# Editing an antibody Fv against an anti-sigma factor antagonist

The target is an anti-sigma factor antagonist from Actinoplanes.

Target sequence: MDQPPLWRHHLTSRSGVVTIALSGELDLACTSTVQSLLFDQAQSPEVEDVRVDLAEVAFLDSSALGVLVGAFHYAQEQGCGFAVVNPSPVARRVLAMTGLTEVLVRP

Starting Fv, numbered sequentially along each chain: VH: EVQLAESGGGLVQPGGSLRLSCAASGFEFHKYMLHWVRQVTGNGLEWVSTIFDDGYILYSDSVKGRFTVSRENAKNALFLQINGLRAGDTAVYYCARAVSTEGRQDHLWGRGTLVTVSS VL: DIQMTQSPSSLSASLGDRVTITCRASQTVFFLFNWYQQKPGKAPKLLIYGASFLAIGVPSRFSGSGSGTDFTLTISSLQPEDFATYYCQQFNTSLTITFGQGTRLEIK

Backbone model:
Amino acid sequence: MDQPPLWRHHLTSRSGVVTIALSGELDLACTSTVQSLLFDQAQSPEVEDVRVDLAEVAFLDSSALGVLVGAFHYAQEQGCGFAVVNPSPVARRVLAMTGLTEVLVRP
Amino acid sequence: EVQLAESGGGLVQPGGSLRLSCAASGFEFHKYMLHWVRQVTGNGLEWVSTIFDDGYILYSDSVKGRFTVSRENAKNALFLQINGLRAGDTAVYYCARAVSTEGRQDHLWGRGTLVTVSS
Amino acid sequence: DIQMTQSPSSLSASLGDRVTITCRASQTVFFLFNWYQQKPGKAPKLLIYGASFLAIGVPSRFSGSGSGTDFTLTISSLQPEDFATYYCQQFNTSLTITFGQGTRLEIK
Repeated sequence: MDQPPLWRHHLTSRSGVVTIALSGELDLACTSTVQSLLFDQAQSPEVEDVRVDLAEVAFLDSSALGVLVGAFHYAQEQGCGFAVVNPSPVARRVLAMTGLTEVLVRP
Repeated sequence: EVQLAESGGGLVQPGGSLRLSCAASGFEFHKYMLHWVRQVTGNGLEWVSTIFDDGYILYSDSVKGRFTVSRENAKNALFLQINGLRAGDTAVYYCARAVSTEGRQDHLWGRGTLVTVSS
Repeated sequence: DIQMTQSPSSLSASLGDRVTITCRASQTVFFLFNWYQQKPGKAPKLLIYGASFLAIGVPSRFSGSGSGTDFTLTISSLQPEDFATYYCQQFNTSLTITFGQGTRLEIK
């Protein structure tokens, strides 16, 4: 692939809370990488809470949202907290349309 | 009490137009996305359109270019302008919204309004 | 758009039976899958959203499962009020909505 990806991620960690900021266009191209990132953090014994920051998301389709739902279930199995924070207007609409806002989004 | 009520259905010729209305009461209308869904007699459900609280709109492919959804928040009203009507548009038209209580979802639906397209 | 095929089209069952209705998508559908119940003359009622979450007021005998292309709705012990038509619904990649054609559940 000669072009830069249309999406990026940035991981920060503090006191058992890991925040993974996702930016750009989230679709099928990101799903395997995002899943691996989220699952690796959720299974780590030092991680108590995984937060996915969607403030800079410009596009979010059903495949990428499905990965977030899968990560929510996986984190529950691991005894780890999981939430979406700061959804962009695009992410907010996708979550509202699918009925997943109150499942995934922390107030 | 929280309610949705559709009106404006009727009998129309192919190629004709109707304007459907959905009157809302009992909730802060401007905060919610709203849906139009139709049900063809003897057949199943078909999603028509969604208008979000921020004004973003989605349409099904079957109605793009012919139907226009709009909202008037000051009137607590949702509208569907239906143009270029075809036999396949004959259906009961519902408006609906999502409801959330204690982290669980439900849907609130109106009674529906019948649109009949006959030649 | 993703095509949805429900199976079976109709089903006869007795009170207390375990009933399974399936829905197959023409393409992979992640967890974004809903189930509805509809009785004659009434609007549809949401049963399951996000493949497995129970909607408000839905009894625990209802459950949803599946991923990929195959999704199921299960009623663990059929009650008299469960005789209805059931629809699956999924979100296309563009987040538009597609319903299955319906499954009529009838008393045997």

All structures and binding effects here are model predictions, not experimental measurements.

## Step 1: VH M33I + VH H35V + VL F31V

If these edits were made, binding would probably be compromised. VL F31 lies against target G66, V69 and G70, and the shorter valine loses that patch. VH I33 keeps methionine's contacts with target A96 and M97, while VH V35 gives up a faint touch on M97. The lost ring is a plausible cause, though the whole pose also shifts. The starting design remains the template, the best design so far.

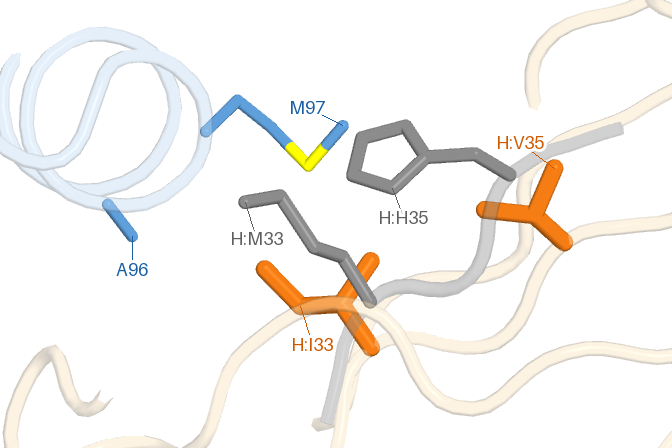
VH M33I + VH H35V near target A96 and M97, with old side chains gray, new ones orange and target residues blue. In every panel, a dashed line is a polar contact in that particular model; the description keeps to bonds found in a majority of the models.

## Step 2: VH Q105H + VL F31Y + VL S52T

In silico, this combination should raise affinity. VL Y31 keeps a ring on target V69 and G70 and trades G66 for H73, a polar neighbor that may suit its hydroxyl. VH H105 meets target G99 as glutamine did, and VL 52 still only grazes H73. Elsewhere, VL F30 picks up target L28 and VL Y49 picks up G99. No edit can claim the gain alone, and all three enter the template.

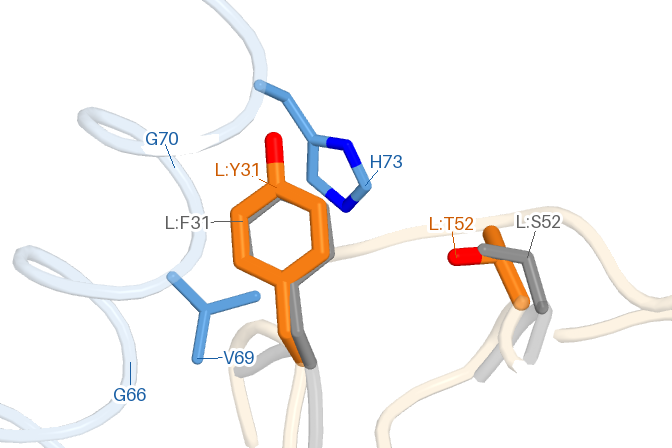
VL F31Y + VL S52T beside target G66, V69, G70 and H73.

## Step 3: VL T93N + VL T96L

In simulations, this variant binds about as favorably as the template. VL T93 only brushes target D61 and S62, whereas asparagine's amide hydrogen-bonds to S62. VL 96 has no lasting contact in either form, and VL F30 loses target L28. The new bond brings no clear net benefit here, so neither edit is kept.

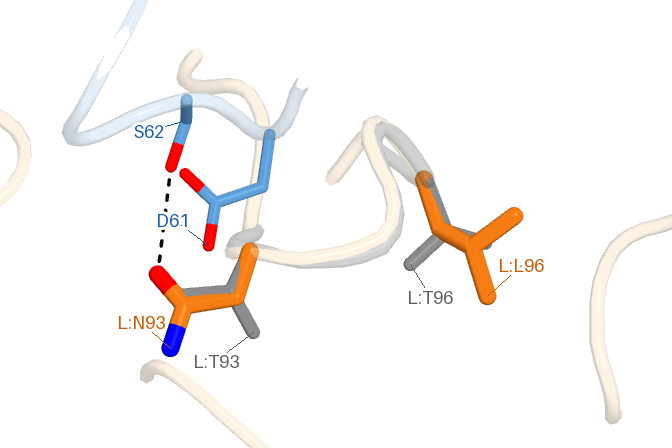
VL T93N + VL T96L with target D61 and S62.

## Step 4: VH T50I + VL F30W + VL L32K

Against the template, the prediction is far worse. No reliable pose emerges, so only the old contacts offer clues. VH T50 rests on target M97, VL F30 on L28, S63 and G66, and VL L32 on S62, L65 and T98. Burying lysine's charge in place of leucine could be costly, as could crowding by either larger side chain.

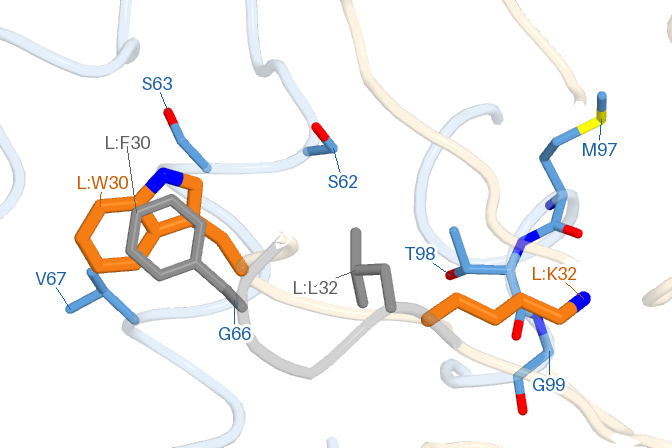
VL L32K + VL F30W laid onto the template's pose, near target S62, S63, G66 and T98.

## Step 5: VH S100Y + VL T93N

This pair is predicted to be affinity-reducing. VL N93 again hydrogen-bonds to target S62. In CDR-H3, VH S100 sits against target E102, but tyrosine goes to G99 instead. VH H105 loses its own contact with G99, and VH W47 leaves target M97. The large ring may be displacing useful packing in this variant.

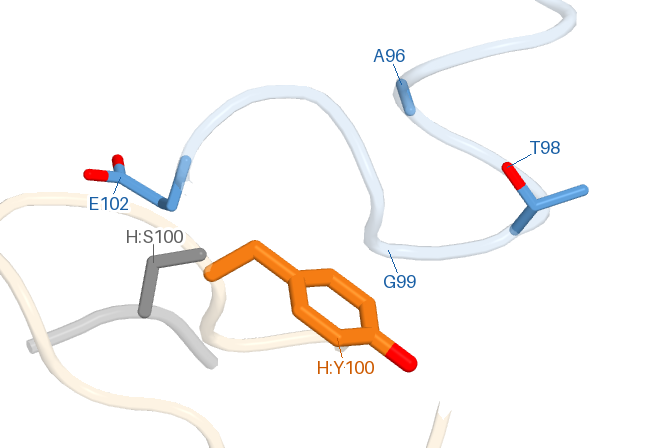
VH S100Y among target A96, T98, G99 and E102.

## Step 6: VH L58R + VL L32W

With these edits, binding would probably be severely compromised. VL W32 touches the same target residues as leucine, S62, L65 and T98, but its neighbors rearrange: VL N92 loses a backbone hydrogen bond to S62, and VH W47 comes off M97. VH R58 drops leucine's marginal contact with M97. Tryptophan may be too bulky for this site, though the arginine could share the blame.

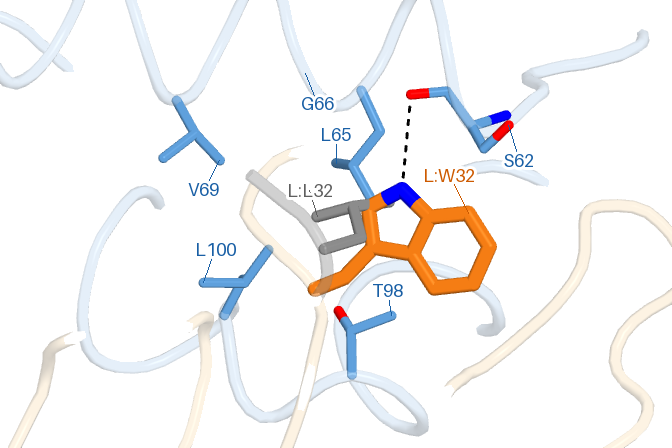
VL L32W surrounded by target S62, L65, G66, V69, T98 and L100.

## Step 7: VL F30Y + VL L95N

In silico, these edits should lower affinity. VL Y30 stays on target S63 and G66 but lets go of L28. VL L95 lies against target S62 and V94, and asparagine swaps that packing for hydrogen bonds to the backbone of L60 and S62. An amide must shed water to make such bonds, so they may not repay the lost hydrophobic contact.

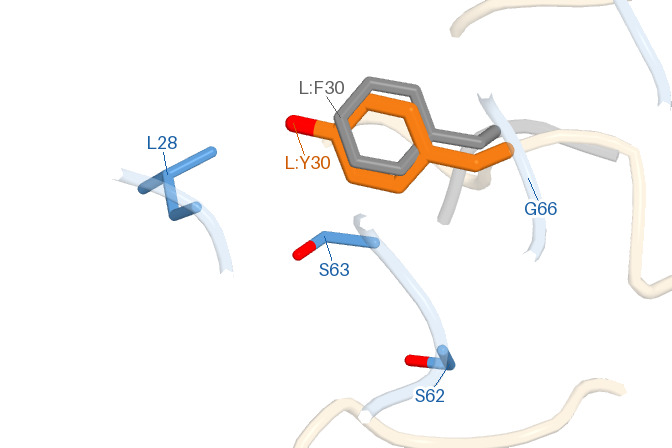
VL F30Y near target L28, S62, S63 and G66.

## Step 8: VH F52L + VH D53S + VL N92T

The simulated variant binds far less favorably than the template. VH L52 retains the ring's partners, target R93 and M97. Serine at VH 53 removes a salt bridge to target R92, and neighboring VH D54 loses its bridge to R92 as well. VL T92 also gives up the backbone hydrogen bond to target S62. These polar losses together are a reasonable explanation.

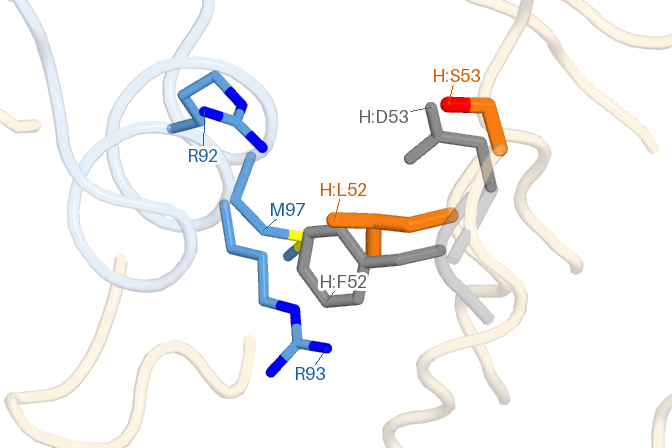
VH F52L + VH D53S facing target R92, R93 and M97.

## Step 9: VH S100R + VL Y31N

Compared with the template, predicted binding comes out worse. VH R100 adds a salt bridge to target E102, which serine merely touched. But VL N31 holds only target V69, where tyrosine also covered G70 and H73, and VL N92 loses its backbone bond to S62. Together with step 1, this suggests that this stretch of helix favors a broad aromatic ring.

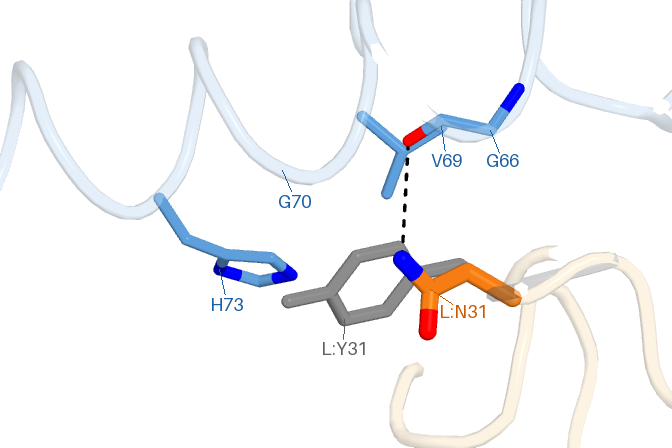
VL Y31N beside target G66, V69, G70 and H73.

## Step 10: VL F33L + VL T93N

The prediction marks this pair as affinity-enhancing. Where threonine hardly reached the target, VL N93 now lies against D61 and hydrogen-bonds to S62 through both side chain and backbone. VL F30 trades target L28 for S62. VL 33 has no stable target contact before or after, but since VL T93N brought no net gain in steps 3 and 5, leucine may help indirectly by letting nearby loops settle. Both edits join the template.

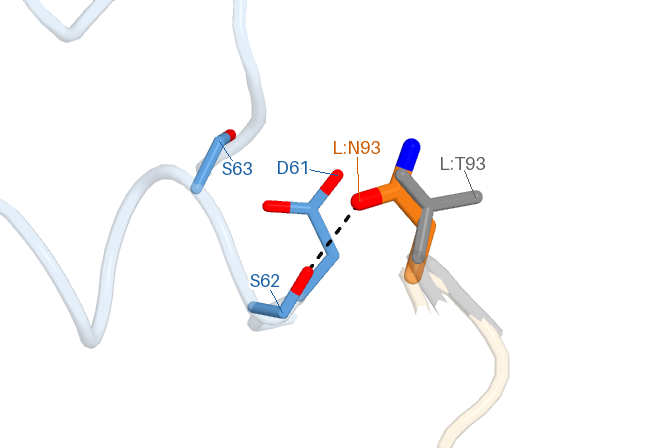
VL T93N next to target D61, S62 and S63.

## Step 11: VH T101E + VL F30Y

If these edits were made, binding would probably be about unchanged. VL Y30 covers target S62, S63 and G66 just as phenylalanine does, and VH 101 stays out of steady contact. VL L32 gains target T98, while VL N93 loses its backbone bond to S62. Either ring seems acceptable at VL 30, which points toward VL L95N as the cost in step 7. The template stands.

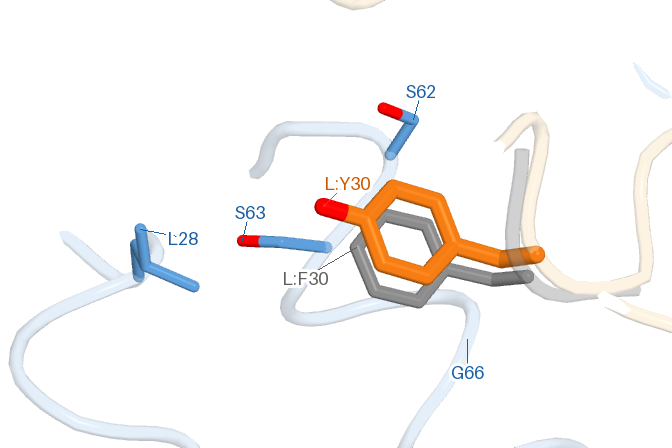
VL F30Y with target L28, S62, S63 and G66.

## Step 12: VH H35Y + VH Y56R

In silico, this pair should weaken binding. VH Y35 turns histidine's faint contact into a hydrogen bond with the backbone of target M97, although VH W47 loses that residue. VH Y56 lies against target R93, which the new arginine scarcely reaches. Replacing a ring with a positive charge beside another arginine is probably unfavorable, even though VH D53 gains a salt bridge to R93.

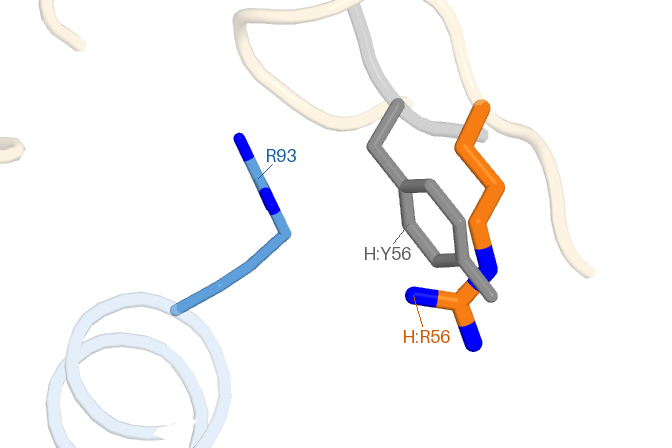
VH Y56R beside target R93.

## Step 13: VH Y56D + VH S100Y + VL F30Y

In simulations, this variant binds about as well as the template. VH D56 replaces ring packing on target R93 with a salt bridge, plausibly a fair exchange. VH Y100 trades serine's slight touch on target E102 for A96, T98 and G99, this time without dislodging VH H105. VL Y30 keeps phenylalanine's contacts, and VH W47 loses target M97. Gains and losses may cancel, and nothing is carried forward.

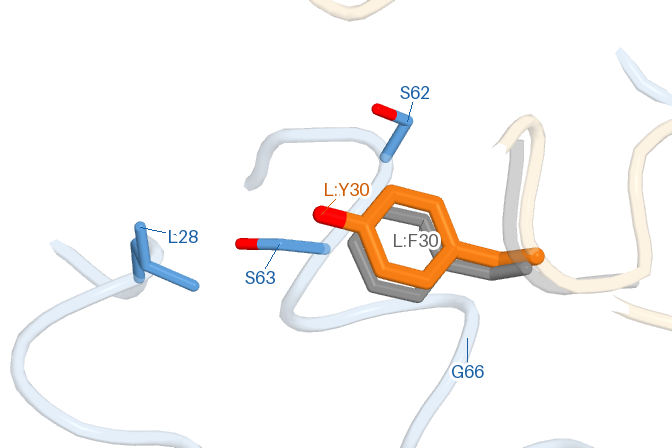
VL F30Y alongside target L28, S62, S63 and G66.

## Step 14: VH M33L + VL L32R + VL F53Y

Set against the template, the computed result is far worse. VL F53 spans target F72, H73, L100 and V103, but tyrosine keeps only V103, perhaps because its hydroxyl fits poorly in this largely hydrophobic patch. VL R32 hydrogen-bonds to target S62 yet brings a charge against L65, and VL N93 loses its backbone bond to S62. VH L33 preserves the contacts with target A96 and M97, leaving the VL edits as the likelier causes.

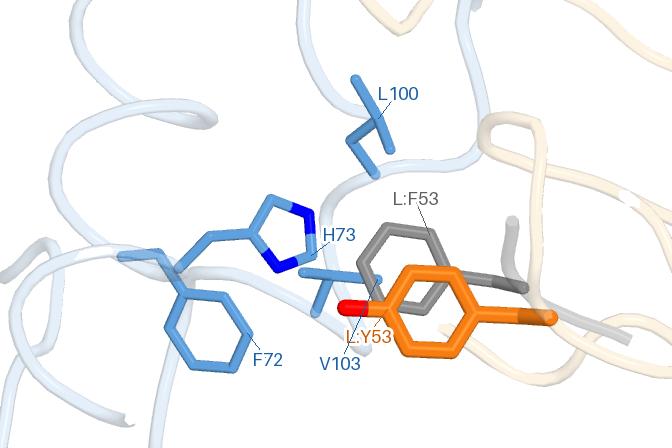
VL F53Y with target F72, H73, L100 and V103.

## Step 15: VL G50S + VL F91S

These edits are predicted to be strongly affinity-reducing. VL F91 presses on target M97 and T98, while the small serine reaches only T98. VL S50 adds a side chain where glycine skimmed target L100, and its neighbors lose contacts: VL Y49 with G99, and VL F53 with L100. A gap beside M97 and crowding near L100 could both contribute.

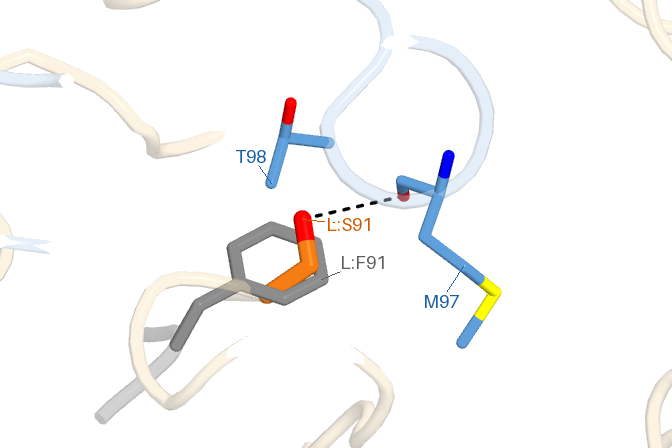
VL F91S beside target M97 and T98.

## Step 16: VH F52A + VH L58E + VL N92D

With these edits, binding would probably stay much the same. VH A52 keeps target R93 but loses M97, as do VH E58, VH W47 and VL I97. VL D92, like asparagine, only skirts target S62. The contacts do not explain why so much lost packing costs so little, but the result suggests that losing the VH 52 ring was not the main problem in step 8. The template is retained.

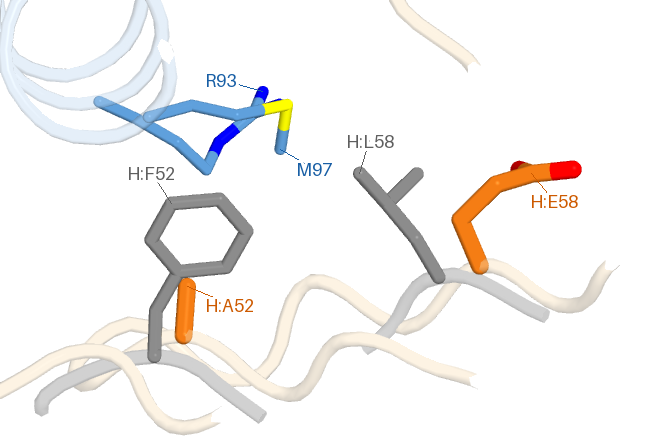
VH F52A + VH L58E near target R93 and M97.

## Step 17: VH R104I + VL F30V + VL F91K

In silico, this combination should lower affinity sharply. The variant has no trustworthy pose, so its contacts are unknown. In the template, VH R104 is only marginally in touch with target E102, VL F30 covers S62, S63 and G66, and VL F91 meets M97 and T98. Removing both rings while placing a charge beside M97 plausibly disrupts the interface.

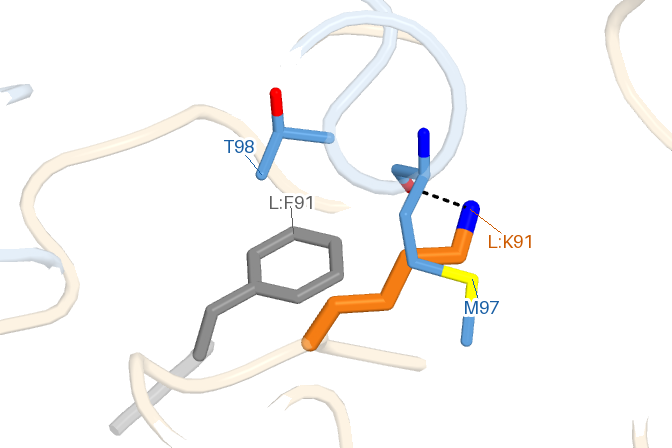
VL F91K with target M97 and T98.

## What this target wants from a binder

The best design carries VH Q105H + VL F31Y + VL S52T from step 2 and VL F33L + VL T93N from step 10. It is predicted to bind far better than the start, with a confidently modelled interface.

Final sequence: VH: EVQLAESGGGLVQPGGSLRLSCAASGFEFHKYMLHWVRQVTGNGLEWVSTIFDDGYILYSDSVKGRFTVSRENAKNALFLQINGLRAGDTAVYYCARAVSTEGRHDHLWGRGTLVTVSS VL: DIQMTQSPSSLSASLGDRVTITCRASQTVFYLLNWYQQKPGKAPKLLIYGATFLAIGVPSRFSGSGSGTDFTLTISSLQPEDFATYYCQQFNNSLTITFGQGTRLEIK

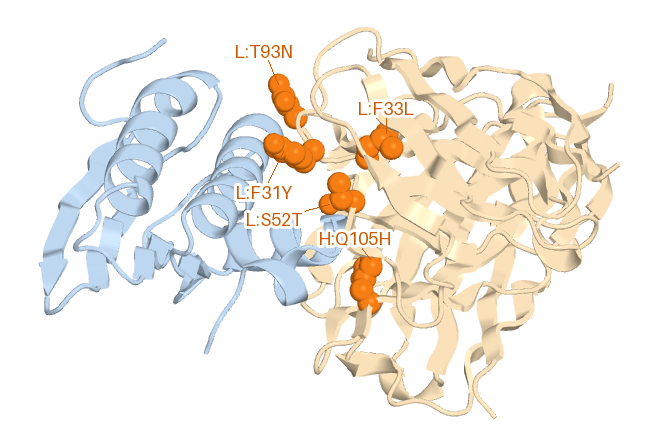
The final complex, with the target pale blue, the binder pale orange and side chains that differ from the start as orange spheres.

Because every step combines edits, preferences at single positions are inferences. The predictions favor hydrophobic cover around target M97, supplied by VL F91, L95 and I97 together with VH M33, W47, T50, F52 and L58. VL F91 and L95 look worth preserving, while VH 52 and 58 appear more forgiving.

Along the target helix from S62 to H73, they favor phenylalanine or tyrosine at VL 30, an aromatic such as tyrosine at VL 31, leucine at VL 32 and phenylalanine at VL 53. At the polar sites, they favor VL N93 bonding to target S62 when paired with VL L33, aspartates at VH 53 and 54 near target R92 and R93, and tyrosine or aspartate at VH 56.

The predictions argue against charge or extra bulk at VL 32, small side chains at VL 31, polar replacements at VL 53, 91 and 95, and a positive charge facing target R93. In these models, a new hydrogen bond or salt bridge seldom makes up for lost hydrophobic packing.